Shaping a nanobody against a Brucella AraC-family regulator

The starting design is a nanobody that lies against a mostly helical patch of an AraC-family transcriptional regulator from Brucella, held largely by CDR2 and the adjoining framework. Every structure here is a prediction, and every effect on binding is a computational judgment of the modelled interface rather than a measurement.

Target: MVLTNVVIRNAVMAYDTGGVQPGLSPYACRQIEAYLQENFRGPVSVPDMAAMLGISAGHFATCFRESFGQTPHRYLLKLRLDEAERCLRETDMPISEIAARLNFSSQSHLTTALRKYRRLTPGKIRQAGASKSRY

Starting nanobody: EVQLVESGGGQVETGGSLRLSCQASGSISSIRLMAWFRQRPGKEREFVATILIRNGFTTYGSSVKGRFTISRDNAKSTVYLQMNSLKPEDTAVYYCYALLNNGESWGQGTQVTVSS

A model of the two together, with the target as the first chain:
Amino acid sequence: MVLTNVVIRNAVMAYDTGGVQPGLSPYACRQIEAYLQENFRGPVSVPDMAAMLGISAGHFATCFRESFGQTPHRYLLKLRLDEAERCLRETDMPISEIAARLNFSSQSHLTTALRKYRRLTPGKIRQAGASKSRY
Amino acid sequence: EVQLVESGGGQVETGGSLRLSCQASGSISSIRLMAWFRQRPGKEREFVATILIRNGFTTYGSSVKGRFTISRDNAKSTVYLQMNSLKPEDTAVYYCYALLNNGESWGQGTQVTVSS
């Protein structure tokens, strides 16, 4: 692999700091997790999260993936889809309003994401939530 | 362009407290977050604390966990660093930092010296 200056510096920095630093510290993880739990419904940016920890965006993305097992974007999407499913099961809120409240660009964006990542439609989710407990 | 001016540094004994201030001027509407960094003797500059301007969310370096608090005034042009339970290891030059929409700005620094 031919590394860019950023990738080379990130790999060298991890090595040069006295060994492998494969993830975020436990304290950094708690702070970023708290931030995401409180803010996932609105705009979230990787550069801002990296700056909140005093590290580069590239280093943040790498360390986040090591610590959380997925990219920041995928983690954020998971939180938003979990909340969308809850809203669909527990309320009559219009799907377009759910999409807006969770910072999806459109109702279609939300519906496509649910189908792609949860294999569900809003209709099926509402049907399950309205009729009975599931085993 | 944003200018940052720190104040409040000085000498204090171990266990004591100090409060640093940083006043921003210029194009302050472009500031996305403000932070404090420090440079201890012989060490590289290290992260201390941040505050996001949009929603006031704060984060801290692990070395200052539970001892330092970043805050800002209602006019949102001045940020503070309250430093409690100071240790000799906190001796450093403290720098105010601002991340802008396009770029960044640094203060000139203020010395904090914690005597044993």

Numbering runs sequentially along each chain. Binder F47, T50, L52, F57 and T59 surround target M52, while binder R32 pairs with target D48 and binder N55 hydrogen-bonds to target N39. Each step alters the nanobody and is compared with the baseline, the best design so far.

What does L33→I do in CDR1? Predicted affinity is essentially unchanged. Leucine rests against target A51, whereas isoleucine meets target D48 in a shifted pose. The two equally sized hydrophobic residues seem to trade one contact for another, and the baseline keeps leucine.

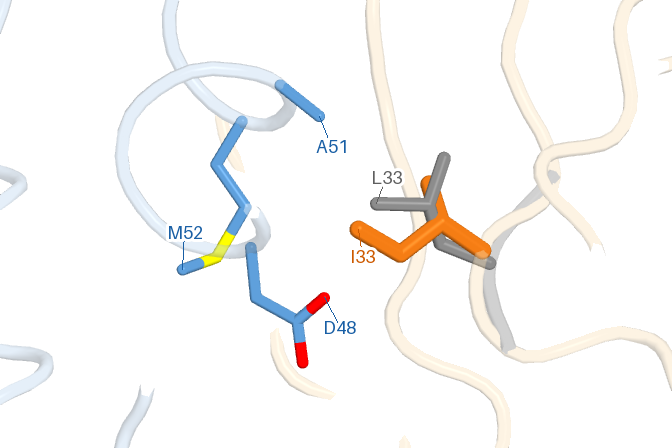
L33→I near target D48, A51 and M52, with the old side chain gray, the new one orange and target residues blue. In every panel, a dashed line is a polar contact in that particular model; the text follows the consensus of the predictions, so the two can differ.

What about Y97→N, at the base of CDR3? This variant is expected to be a stronger binder and becomes the baseline. Tyrosine has no steady partner, but asparagine hydrogen-bonds to R9 in a target loop. Its amide oxygen suits an arginine donor, which may explain the gain, although the pose also moves.

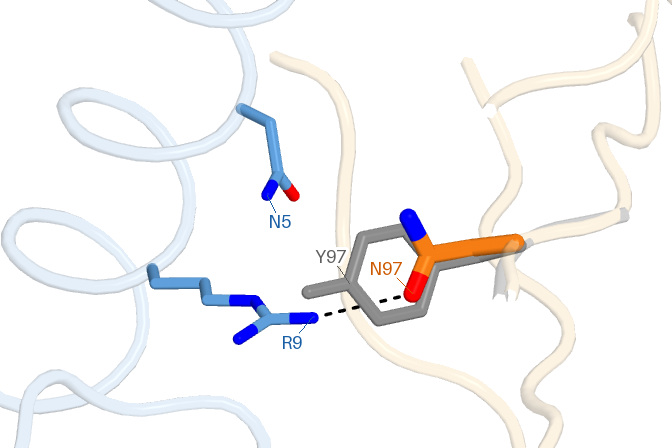
Y97→N with target N5 and R9.

How does T50→Y fare in CDR2? It is predicted to destabilize the complex severely. Threonine sits against target M52, and with tyrosine the nanobody cannot be placed reliably. A large ring probably lacks room in this closely surrounded spot.

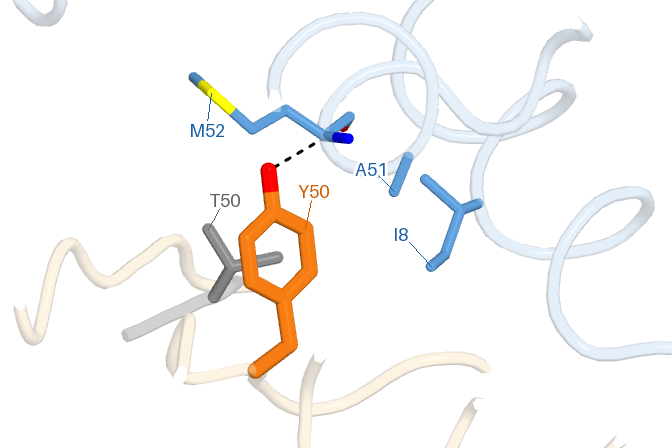
T50→Y with target I8, A51 and M52.

Can CDR2 take N55→P? Predicted affinity falls sharply. Asparagine hydrogen-bonds to target N39, while the proline variant has no dependable binding mode. Proline lacks a polar side chain to make that bond and may also strain the loop.

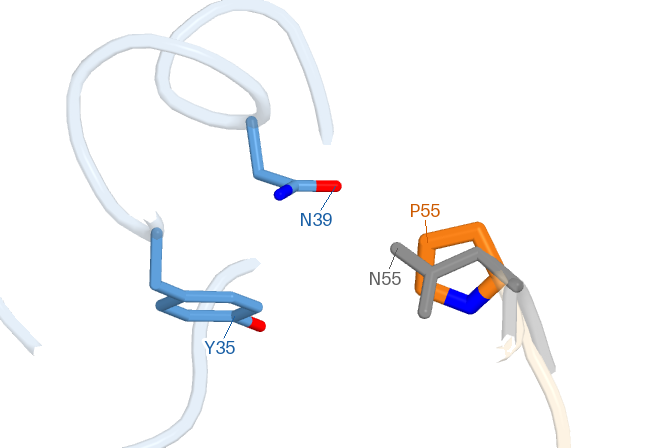
N55→P with target Y35 and N39.

What happens with L33→M/L52→F/T58→H? The combination is far inferior by the score. In the baseline, the leucines contact target A51 and Y35 respectively, and T58 only grazes target Q31. Added bulk could crowd the interface, but the variant's placement is uncertain and no single substitution can be blamed.

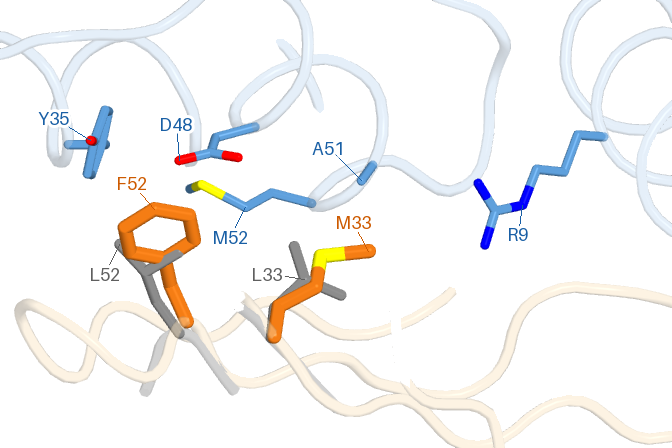
L52→F and L33→M with target Y35, D48, A51 and M52.

Where does T59→N lead in CDR2? The result is expected to be a much weaker binder. Threonine lies against target Q31 and M52 and hydrogen-bonds to the latter's backbone. Asparagine yields no trustworthy pose, perhaps because its amide is a poor replacement for threonine's nonpolar surface beside a methionine.

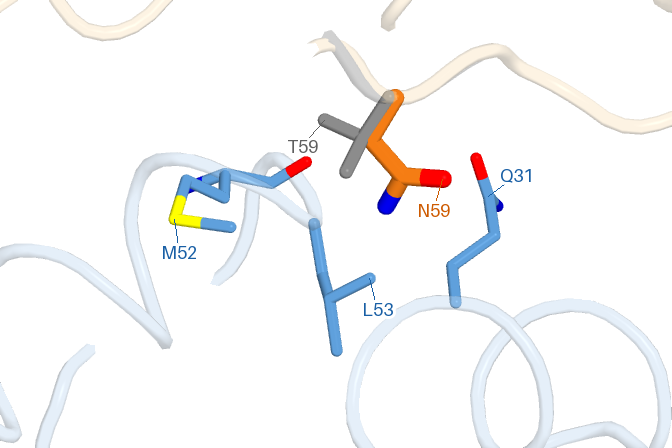
T59→N with target Q31, M52 and L53.

And F57→M, in the same loop? Predicted affinity drops steeply. The phenylalanine ring covers target A34, Y35, E38 and M52, and the methionine variant finds no convincing fit. A flexible chain, though hydrophobic, presumably cannot supply that broad, rigid face.

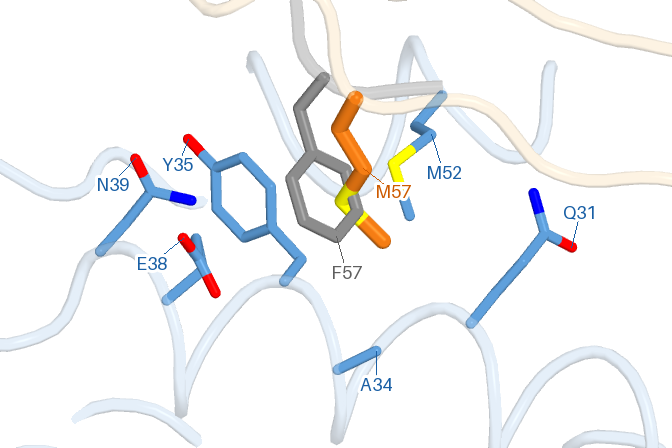
F57→M with target A34, Y35, E38 and M52.

How does the complex respond to R32→L in CDR1? The substitution is predicted to destabilize it greatly. Arginine forms a salt bridge with target D48, and leucine offers that carboxylate neither charge nor hydrogen bonds. This loss may be why the model cannot settle on an arrangement.

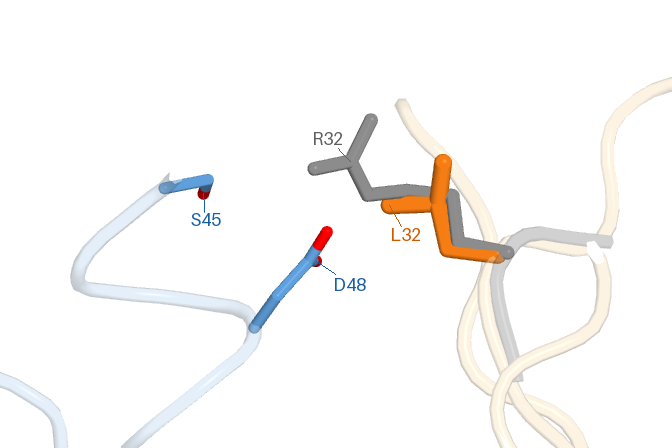
R32→L with target S45 and D48.

What comes of R32→V/T59→W/E104→Q? By the score it is greatly inferior, and its pose is unreliable. Binder R32 and CDR3's E104 form salt bridges with target D48 and R9 respectively, and both lose their charge. Tryptophan also adds bulk where threonine meets target Q31 and M52. Any of these could contribute.

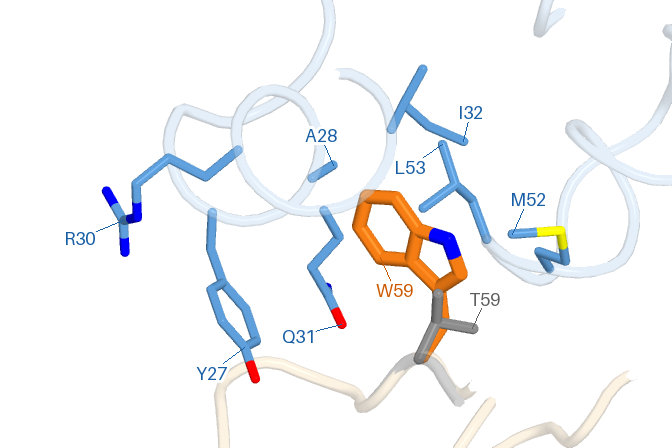
T59→W with target Q31, I32, M52 and L53.

Does F57→L behave differently from F57→M? It too is expected to be a far weaker binder. The ring that spans target A34, Y35, E38 and M52 is gone, and no credible pose emerges. Two aliphatic replacements now suggest that hydrophobicity alone is insufficient here.

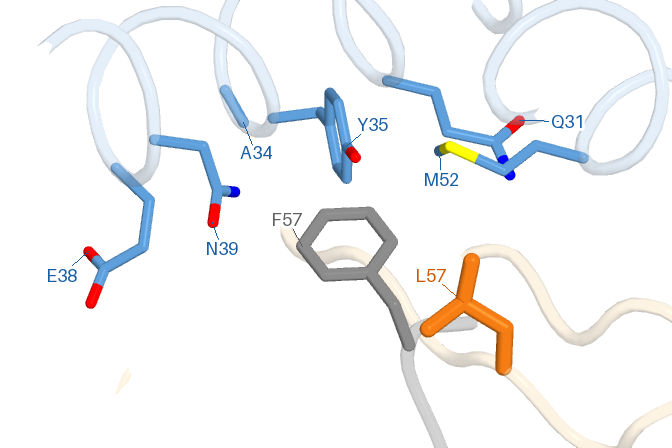
F57→L with target A34, Y35, E38 and M52.

What is the effect of N55→L? Predicted affinity again falls a long way, leaving the docking uncertain. Leucine is close to asparagine in size but cannot hydrogen-bond to target N39. Since it lacks proline's backbone constraint, the missing polar group is the simplest explanation for both results.

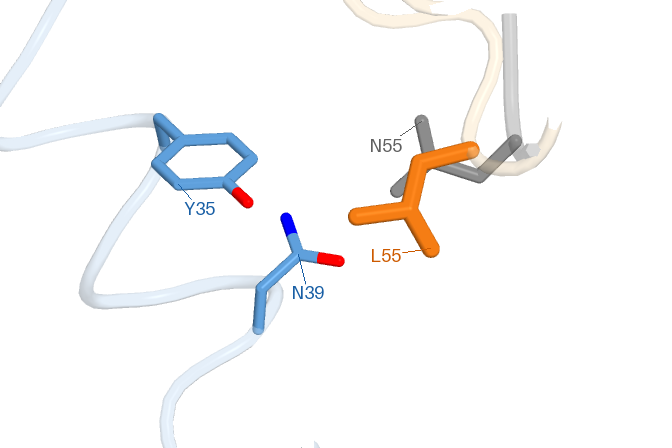
N55→L with target Y35 and N39.

How do L33→I/T50→I/F57→V work together? They are predicted to destabilize the complex heavily. The original residues contact target A51, M52 and the helix around Y35, while the variant has no clear placement. Losing the binder's F57 ring could be enough, judging from earlier steps, but the effects are not separated.

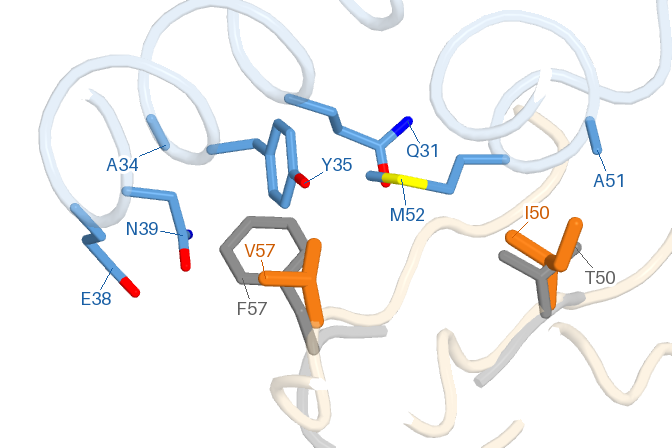
F57→V and T50→I with target A34, Y35, E38 and M52.

What follows from L33→G? The variant is much inferior by the score and cannot be docked with confidence. Glycine removes the side chain that touches target A51 and makes CDR1 more flexible. Since isoleucine is tolerated, the position seems to need some hydrophobic bulk.

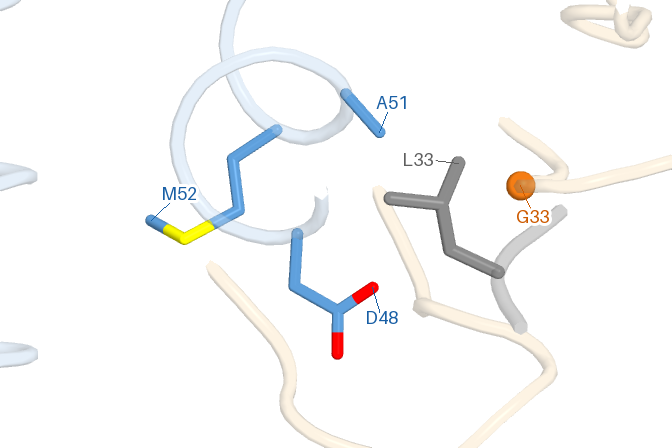
L33→G with target D48, A51 and M52.

What does L33→I/T58→S/N102→D bring? Predicted affinity rises, and all three substitutions enter the baseline. Binder I33 exchanges target A51 for D48 and M52. Serine, like threonine, only brushes target Q31, and CDR3 position 102 has no steady contact before or after.

As the pose shifts, binder R54 gains a hydrogen bond to target N39 and binder S62 meets target Y27. Binder L52 loses target Y35, and binder F57 loses target M52. These exchanges do not single out a cause, and L33→I alone made no real difference on the starting design.

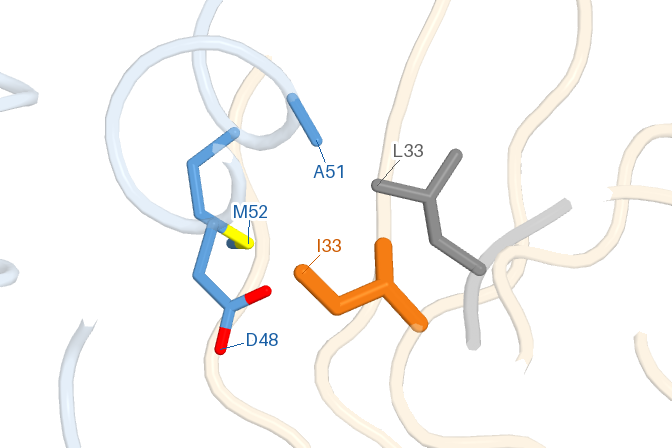
L33→I with target D48, A51 and M52.

What happens with T59→M? It is predicted to stabilize the complex and is carried forward. Methionine gives up threonine's hydrogen bond to the target backbone, but keeps target Q31 and M52 and reaches I32, Y35 and L53, while binder S62 leaves target Y27. The long, flexible side chain probably fills a hydrophobic groove that polar asparagine does not suit and tryptophan may be too bulky for.

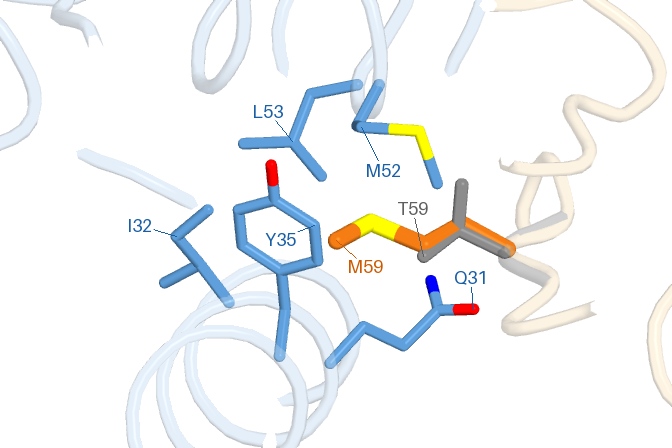
T59→M with target Q31, I32, Y35, M52 and L53.

This is the best design overall, carrying L33→I/T58→S/T59→M/Y97→N/N102→D. It has a confidently modelled interface and is expected to be a much stronger binder than the start.

Final nanobody: EVQLVESGGGQVETGGSLRLSCQASGSISSIRIMAWFRQRPGKEREFVATILIRNGFSMYGSSVKGRFTISRDNAKSTVYLQMNSLKPEDTAVYYCNALLNDGESWGQGTQVTVSS

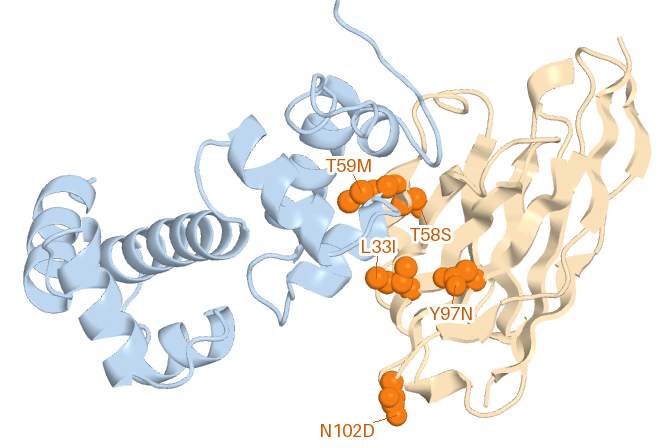
The final complex, with the target pale blue, the binder pale orange and side chains that differ from the start as orange spheres.

What, then, does this target want? The predictions favor nonpolar cover around target M52 and its neighboring helix: isoleucine or leucine at binder position 33, a compact threonine at 50, leucine at 52, an aromatic ring at 57 and methionine at 59. Framework F47 extends that cover over target L53 and G54. At the edges, they favor binder R32 opposite target D48, N55 opposite target N39, and asparagine at 97, whose introduction brought a hydrogen bond to target R9.

The predictions argue against nonpolar replacements at binder positions 32 and 55, aliphatic ones at 57, a large ring at 50, glycine at 33 and asparagine at 59.